# Changes to an antibody Fv designed against LYR motif-containing protein 2

The target is LYR motif-containing protein 2 from Kickxellaceae, possibly a single domain of it: MHCTLRLATIAATKPPPLSFQQFIQRGKVIAMYRKYMRLTKRIPDKNDKREMRQWIRGDFDRYRSETDAQKIEVLLAQATRQYKEMESGMFSML

The starting design, with its heavy and light chains each numbered sequentially: VH: QVQLQQPGAELVKPGASVKLSCKASGYAFRLQIFNWVKQRPGQGLEWIGNIIVLKNIINYNEKFKRKATLTVDTSSSTAYMQLSSLTSDDSAVYYCVREPLFLNFIDYWGQGTLVTVSA VL: DIVMTQAAPSVSVTPGESVSISCRSSKSLLSSKGYRPLYWFLQRPGQSPQLLIYRASILASGVPDRFSGSGSGTAFTLRISRVEAEDVGVYYCLQDLESPYTFGAGTKLELK

In silico complex, binder last:
């Protein structure tokens, strides 16, 4: 990632890998993924935790394959609502 | 990649019992809620009940409380519904329907099992 | 029990045009957490039902955005714009506010 921000690498023959908006949006996706992974630490059973993490990883792989910025924002909003529901459910059930 | 595998059909005699299976994969089994839904041919959908696997909490539609028994087997990742004292009114397609615990919405249906009650 | 009513047993639409399907509940659908516990499912011929909309207006993953849900209280609407042949089937609403969960009787979508 360091190479995408250096001014010396913005030569006429080498386009930037991400727009500023795409860079910000990617950071939001990574931050949301990390929040989900921290949430799974509340699951006491090792096998349940591993399977939930696999499911979350698969869900977020779909975000990586999407290139439309508006669709990614919709997915992030859905993931945020889903996170709040999971957090509330885990607090009450676990 | 959630999968709910149900047998396609069961042919049973009146008065007998049948135990319908729903093998789940692609999500942590203990962190799921399984709903069961009845659909008679050419008719609508009826919710039978559900089971919350983690806590073994079972909720029945009162209409089906004496007809259906919901269980799970975590070692085989399979949910079951037993239907007792079968009559022709029990002839229907029965779906297992997944609701991930903590997400609080029904999101995935099995392919259904056609139960035919015939003498 | 909460009664779910889909007054139209069928609707017909010309391909490429829009259609709306209505669902009414006998009781206001508002959860204690502030969402509306109302679903829309599509059952295509020979298939099991598929989730389209949950919480009255939230589009399920992988469902095209030409489907949309609206409504509150006791009156709910599924709108399908630019109807395609693969949209043919029976549309059901469901409430999960209270046990027993209950479905509408279904509305069959047909092409003209």
């Amino acid at each position: 990632m360091h190479c995408t921000l250096r001014l010396a690498t913005i030569a006429a023959t080498k386009p930037p890998p991400l727009s500023f908006q795409q860079f910000i949006q990617r950071g939001k996706v990574i931050a949301m993924y990390r929040k989900y992974m921290r949430l799974t630490k509340r699951i006491p059973d090792k096998n349940d935790k591993r399977e939930m993490r696999q499911w979350i990883r698969g869900d977020f792989d779909r975000y990586r394959s999407e290139t439309d910025a508006q669709k990614i924002e919709v997915l992030l909003a859905q993931a945020t609502r889903q996170y709040k529901e999971m957090e509330s459910g885990m607090f009450s059930m676990l | 990649q959630v999968q709910l595998q149900q047998p396609g059909a069961e042919l049973v005699k009146p008065g007998a019992s049948v135990k319908l299976s729903c093998k789940a994969s692609g999500y942590a089994f203990r962190l799921q809620i399984f709903n069961w839904v009845k659909q008679r041919p050419g008719q609508g959908l009826e919710w039978i009940g559900n089971i919350i696997v983690l806590k073994n909490i079972i909720n029945y539609n009162e209409k089906f409380k004496r007809k259906a028994t919901l269980t799970v087997d975590t070692s085989s990742s399979t949910a079951y519904m037993q239907l007792s004292s079968l009559t022709s009114d029990d002839s229907a397609v029965y779906y297992c329907v997944r609701e991930p615990l903590f997400l609080n919405f029904i999101d995935y249906w099995g392919q259904g099992t056609l139960v035919t009650v015939s003498a | 029990d909460i009664v779910m009513t889909q007054a139209a047993p069928s609707v017909s639409v010309t391909p490429g045009e829009s259609v709306s399907i209505s669902c009414r509940s006998s009781k206001s659908l508002l959860s204690s957490k502030g969402y509306r516990p109302l679903y829309w499912f599509l059952q295509r011929p020979g298939q099991s039902p598929q989730l389209l909309i949950y919480r009255a207006s939230i589009l399920a993953s992988g469902v095209p955005d030409r489907f949309s849900g609206s409504g509150s209280g006791t009156a709910f609407t599924l709108r399908i714009s630019r109807v395609e042949a693969e949209d043919v089937g029976v549309y059901y609403c469901l409430q999960d506010l209270e046990s027993p969960y209950t479905f509408g009787a279904g509305t069959k979508l047909e092409l003209k």

All structures and outcomes here are computed predictions, and none has been tested by experiment.

Round 1. The change is p.Tyr27Met in the first binding loop of the heavy chain, CDR-H1. In the starting design, Tyr27 rests against Met52 and Trp55 on a target helix. The variant is predicted to bind more weakly, so the starting design stays. No reliable placement on the target emerges, which leaves no new contacts to inspect. Methionine is also hydrophobic, but it is thin and flexible, and it probably cannot replace the broad face that an aromatic ring offers to these neighbors.

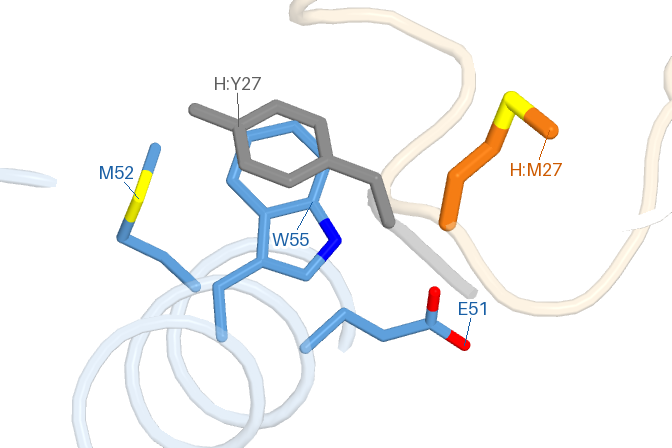
Heavy p.Tyr27Met beside target Glu51, Met52 and Trp55, with the old side chain in gray, the new one in orange and target residues in blue. Dashes in these pictures mark polar contacts in a single prediction; the discussion ignores those that don't recur across predictions.

Round 2. Heavy p.Phe102Ile alters CDR-H3. Phe102 lies against target Met86, Gly89, Met90, Met93 and Leu94, and its backbone forms a hydrogen bond with that of Met86. The predicted effect is negative, and the change is dropped. The variant's position on the target is uncertain. A glycine in a helix leaves room for a flat ring to lie close, here surrounded by methionines. Isoleucine is shorter and branches next to the backbone, so it likely covers this patch less well.

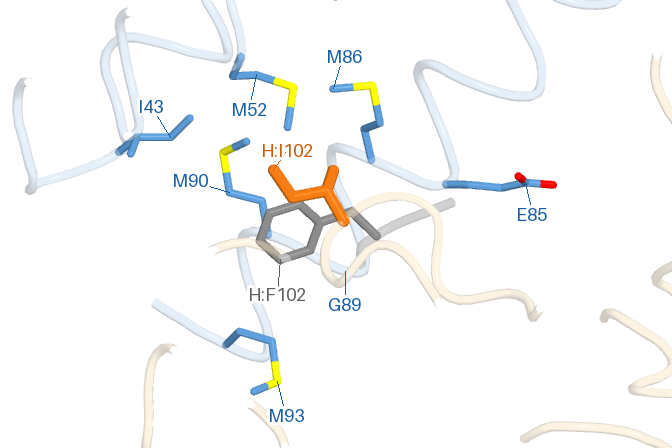
Heavy p.Phe102Ile with target Ile43, Met52, Glu85, Met86, Gly89, Met90 and Met93.

Round 3. Back in CDR-H1, heavy p.Leu31Asp replaces a leucine that touches target Asp48 and Met52. This is predicted to diminish binding, and Leu31 is retained. The model cannot place the variant with confidence. The likely cost is the loss of a nonpolar partner for Met52, perhaps compounded by putting a negative charge next to Asp48.

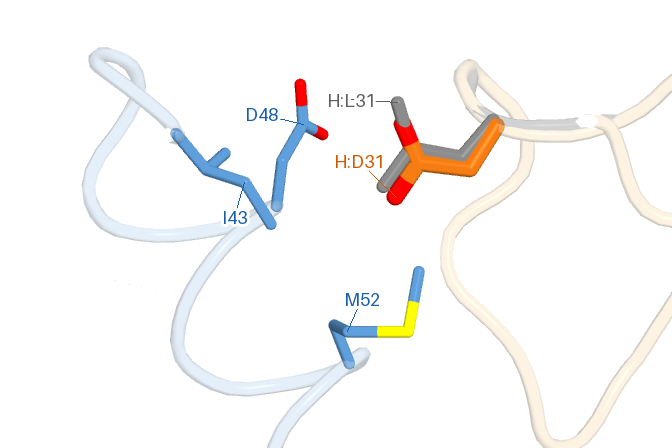
Heavy p.Leu31Asp, overlaid on the earlier design's pose, with target Ile43, Asp48 and Met52.

Round 4. Heavy p.Ile52Ser falls in CDR-H2, where Ile52 only grazes target Met93. Binding is predicted to be weaker, so the change is not kept. The serine variant has no dependable pose, and such a faint original contact hardly explains the result. One possibility is that the isoleucine helps support the surrounding binder loops.

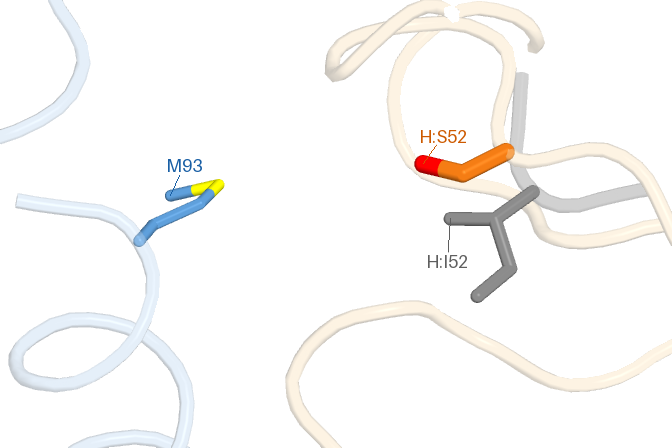
Heavy p.Ile52Ser with target Met93.

Round 5. Heavy p.Arg30Ala shortens a CDR-H1 side chain that lies against target Asp48 and forms a salt bridge with it. The alanine variant is predicted to bind more weakly and is set aside. How it would sit on the target is unresolved. Alanine has neither the charge nor the reach of arginine, so the result suggests that pairing with this acidic part of the target is useful.

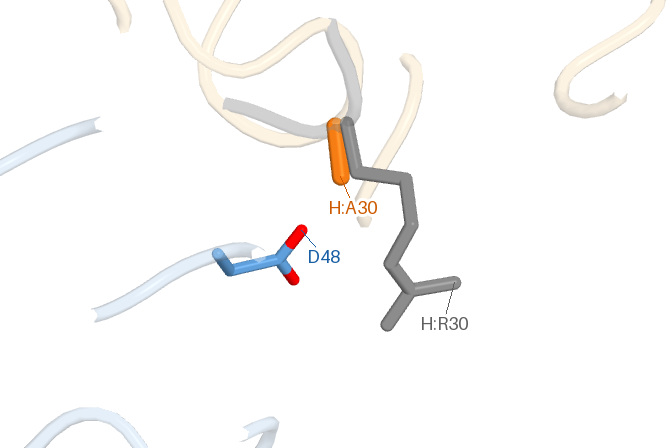
Heavy p.Arg30Ala, superimposed on the earlier design's pose, with target Asp48.

Round 6. In the light chain, p.Ser61Asp changes a CDR-L2 residue that just brushes target Arg62. Predicted binding is about the same, and the starting design remains the best design so far. An aspartate might be expected to pair with the arginine, but the variant's pose is too uncertain to show such a bridge. Charges at the exposed rim of an interface often add little, because water already surrounds them, and that may apply here.

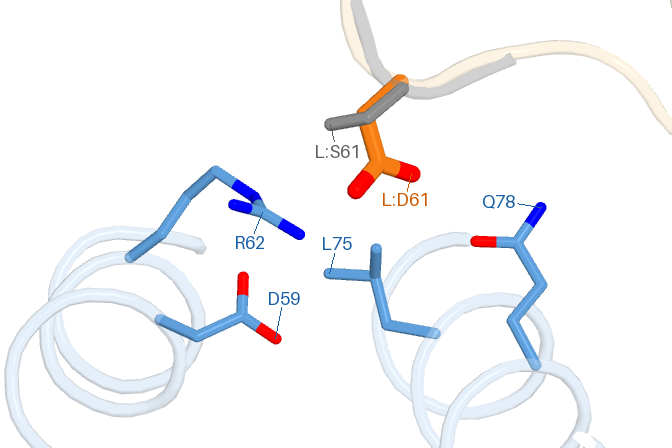
Light p.Ser61Asp, laid over the earlier design's pose, with target Asp59, Arg62, Leu75 and Gln78.

Round 7. Heavy p.Asn104Asp affects a CDR-H3 residue that makes a hydrogen bond with target Glu85. The predicted effect is negative, and the asparagine stays. No trustworthy arrangement of the complex is found. The two side chains are almost the same shape, which points to chemistry as the cause: a neutral amide can donate a hydrogen bond to glutamate, whereas a carboxylate would repel it.

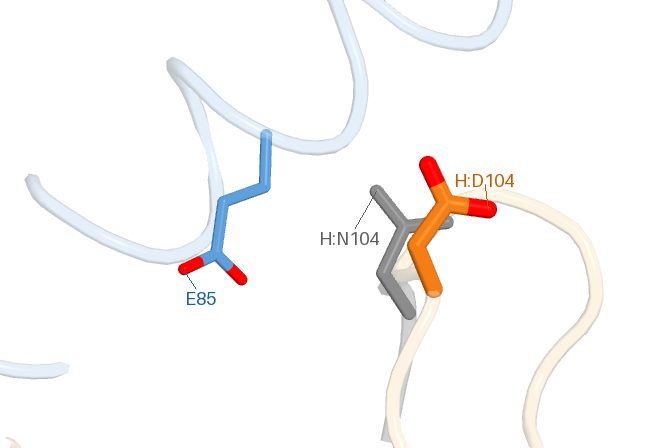
Heavy p.Asn104Asp with target Glu85.

Round 8. Heavy p.Leu103Ser replaces the CDR-H3 leucine that sits against target Trp55, Gln82 and Met86. The variant is predicted to bind much more tightly and becomes the best design so far, so Ser103 is carried forward. The serine itself makes only glancing contact with target Glu85 and Met86, but other contacts shift. Heavy Ala28 now meets target Met52, and light Tyr54, a framework residue, leans on target Glu85 and forms a hydrogen bond with it. The backbone hydrogen bond from heavy Phe102 to target Met86 disappears, as does one from light Lys33 to target Ser88. A plausible reading is that leucine is too bulky here and that a smaller residue lets both chains settle better onto the target. A side chain can make hydrophobic contacts and still be in the way.

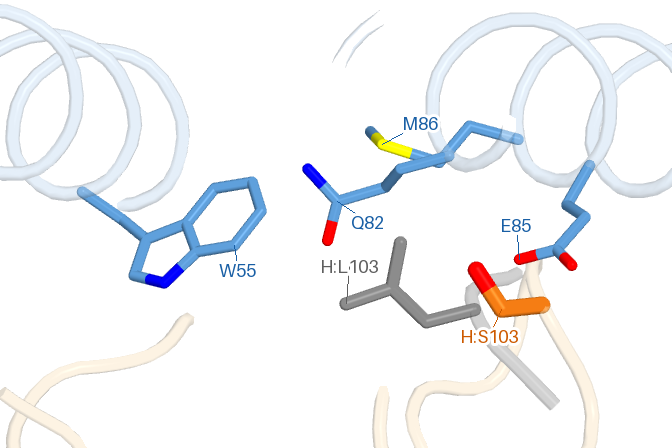
Heavy p.Leu103Ser with target Trp55, Gln82, Glu85 and Met86.

Round 9. Light p.Pro37Leu is made on the design carrying heavy Ser103. Pro37, in CDR-L1, has no consistent contact with the target. The change is predicted to diminish binding sharply and is discarded. The model loses confidence in the pose, and direct contacts offer no explanation. Proline restricts the backbone, so it may hold this loop in a useful shape, or leucine may crowd neighboring binder residues.

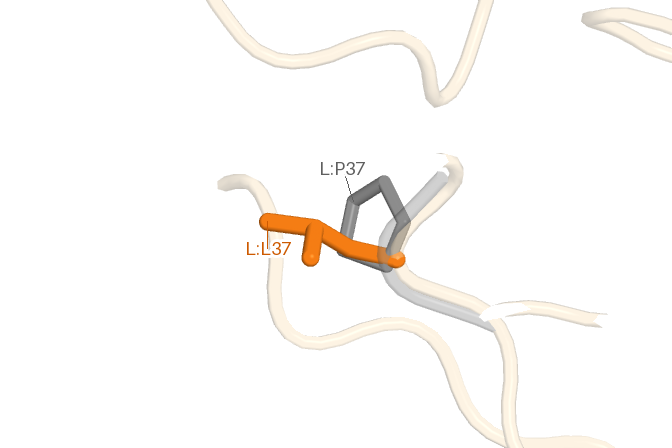
Light p.Pro37Leu, overlaid on the earlier design's pose, with no target residue near enough to be drawn.

Round 10. Heavy p.Leu101Ile swaps a CDR-H3 leucine that contacts target Met93 for its isomer. Weaker binding is predicted, so Leu101 remains. The isoleucine still touches Met93, and heavy Phe102 picks up contacts with target Ile43 and Met52, but heavy Ala28 and Leu31 both lose their hold on Met52. Moving the branch point closer to the backbone seems to shift CDR-H3 at the expense of CDR-H1, suggesting that the exact shape of leucine matters.

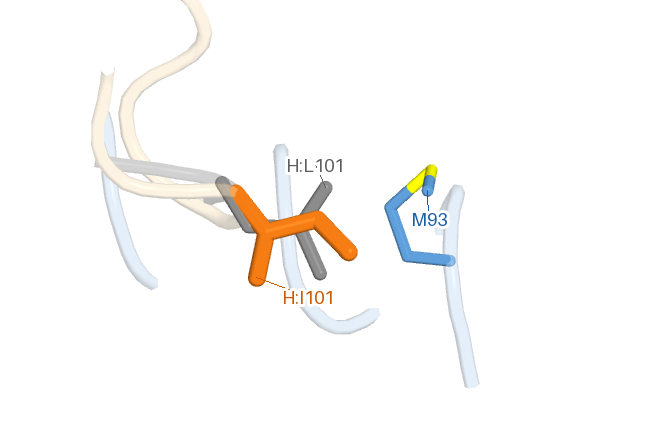
Heavy p.Leu101Ile with target Met93.

Round 11. At the same position, heavy p.Leu101Gly removes the side chain that meets target Met93. The predicted effect is strongly negative, and the best design so far is unchanged. This variant cannot be placed reliably. Glycine gives up the hydrophobic contact and probably loosens the loop right beside Phe102. Together with round 10, this suggests that the position needs both nonpolar bulk and a suitable shape.

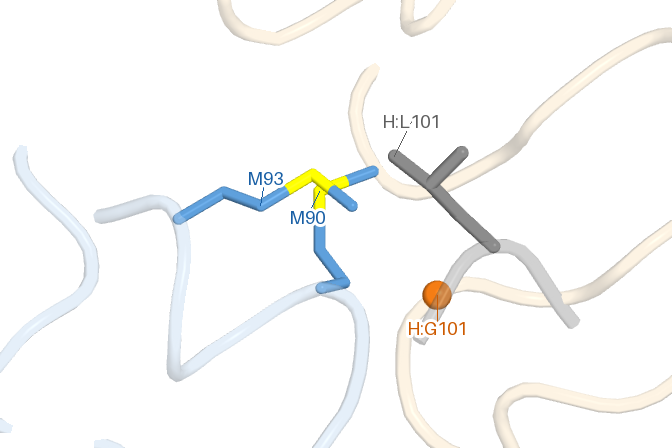
Heavy p.Leu101Gly with target Met90 and Met93.

Round 12. The change is heavy p.Leu31Ser. In the best design so far, Leu31 nestles against target Ile43 as well as Asp48 and Met52. The variant is predicted to bind much more weakly and is not kept. Its binding arrangement is unclear. Serine is uncharged, so repulsion from Asp48 cannot account for this result. What it shares with the aspartate of round 3 is a short, polar side chain that would leave Ile43 and Met52 poorly covered.

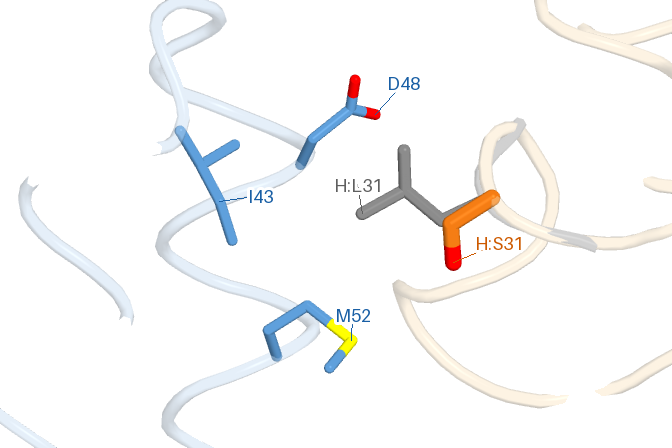
Heavy p.Leu31Ser, superimposed on the earlier design's pose, with target Ile43, Asp48 and Met52.

Round 13. Heavy p.Phe102Leu replaces the ring that still spans target Met86, Gly89, Met90, Met93 and Leu94. This is predicted to diminish binding greatly, and Phe102 stays. No convincing pose results. Leucine lacks the branch beside the backbone that isoleucine has, so that branch alone is unlikely to explain round 2. The missing flat, aromatic surface is the more probable common cause.

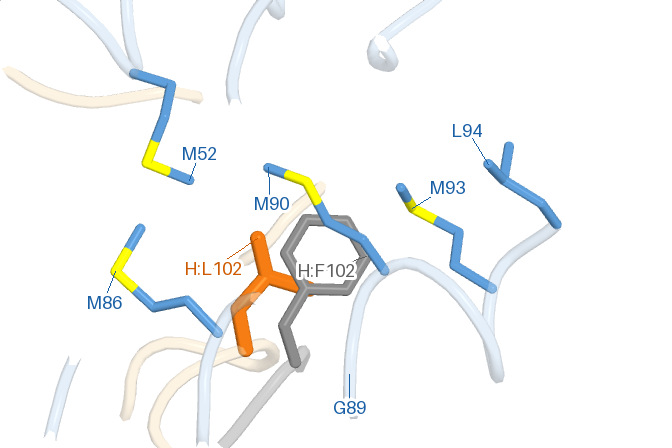
Heavy p.Phe102Leu with target Met52, Met86, Gly89, Met90, Met93 and Leu94.

Round 14. Heavy p.Phe102Met puts a flexible, sulfur-containing side chain in place of the same ring, which contacts the target patch running from Met86 to Leu94. Far weaker binding is predicted, and the change is dropped. The model again fails to settle on a placement. With isoleucine, leucine and methionine all falling short, hydrophobicity alone appears insufficient. Aromatic rings often interact favorably with methionine side chains, which may be why phenylalanine suits this surface.

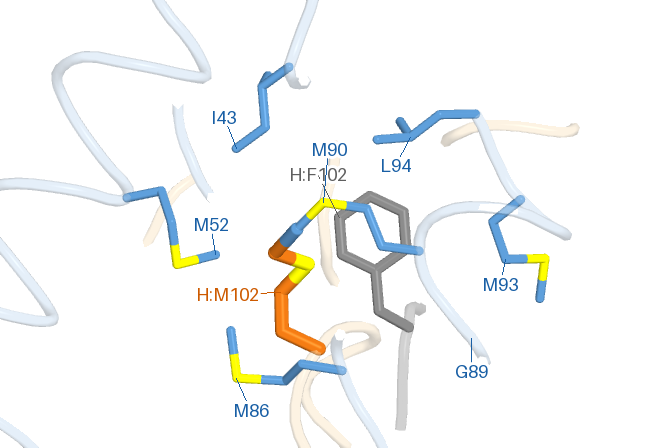
Heavy p.Phe102Met with target Ile43, Met52, Met86, Gly89, Met90, Met93 and Leu94.

Round 15. Heavy p.Asn104Gln lengthens the side chain by one carbon. In the best design so far, Asn104 no longer has its hydrogen bond to target Glu85 or any other persistent target contact. The change is predicted to boost binding, and the variant carrying both Ser103 and Gln104 becomes the best design so far. The glutamine lightly touches target Gly89 and Ser92, while heavy Lys55 regains a hydrogen bond to the backbone of target Met93 that was present at the start. The longer amide may reach the helix and steady the fit without the negative charge introduced in round 7, although such light contacts explain the gain only in part.

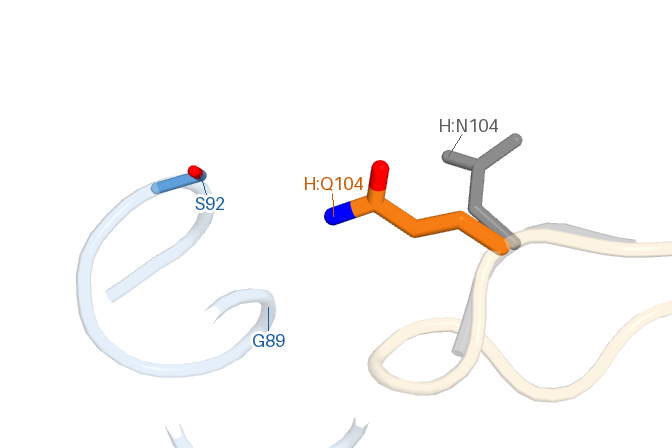
Heavy p.Asn104Gln with target Gly89 and Ser92.

Round 16. Heavy p.Leu31Arg brings a long, positively charged side chain to the spot where leucine touches target Ile43, Asp48 and Met52. The predicted effect is markedly negative, so Leu31 is kept. The pose is unreliable and gives no evidence of a salt bridge to Asp48. Negative, neutral polar and positive replacements have all fared worse than leucine, which suggests that nonpolar packing matters more here than matching the nearby charge.

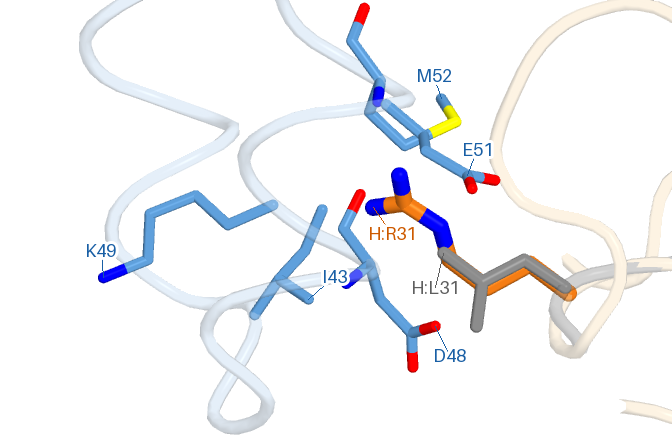
Heavy p.Leu31Arg, laid over the earlier design's pose, with target Ile43, Asp48, Lys49, Glu51 and Met52.

The best design overall comes from round 15 and carries heavy p.Leu103Ser and p.Asn104Gln. It is predicted to bind much more tightly than the starting design, with moderate confidence in the modelled interface.

Its sequence is: VH: QVQLQQPGAELVKPGASVKLSCKASGYAFRLQIFNWVKQRPGQGLEWIGNIIVLKNIINYNEKFKRKATLTVDTSSSTAYMQLSSLTSDDSAVYYCVREPLFSQFIDYWGQGTLVTVSA VL: DIVMTQAAPSVSVTPGESVSISCRSSKSLLSSKGYRPLYWFLQRPGQSPQLLIYRASILASGVPDRFSGSGSGTAFTLRISRVEAEDVGVYYCLQDLESPYTFGAGTKLELK

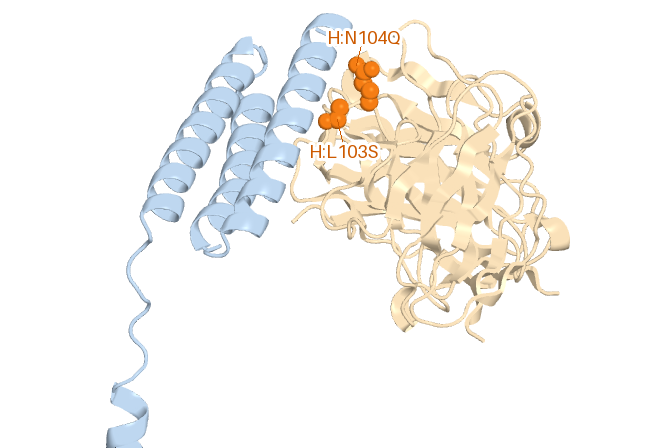
The whole final complex, with the target in pale blue, the binder in pale orange and the side chains that differ from the start as orange spheres.

For this target, the predictions favor a binder that covers a largely helical, methionine-rich surface with closely fitting side chains. In CDR-H3, that means the aromatic ring of heavy Phe102 over target Met86, Gly89, Met90, Met93 and Leu94, with heavy Leu101 against Met93. A small serine is preferred to leucine at heavy position 103 and, alongside it, a longer neutral amide at 104. In CDR-H1, the predictions favor aromatic Tyr27 against target Met52 and Trp55, nonpolar Leu31 against target Ile43 and Met52, and positively charged Arg30, which pairs with target Asp45 and Asp48 in the final model.

Around this core, light Tyr54 and Arg55 engage target Glu85, and light Ile58 rests on target Arg81. Hydrogen bonds link light Lys33 to target Ser92, light Ser61 to target Gln78, and heavy Lys55 to the backbone of target Met93. Apart from Ser61, these positions were not varied, so their importance is untested.

The predictions argue against nonaromatic replacements at heavy 27 and 102, polar or charged residues at heavy 31, alanine at heavy 30, isoleucine or glycine at heavy 101, and a negative charge at heavy 104 near target Glu85. They also favor keeping heavy Ile52 and light Pro37, which have little or no contact with the target but may hold the binding loops in shape.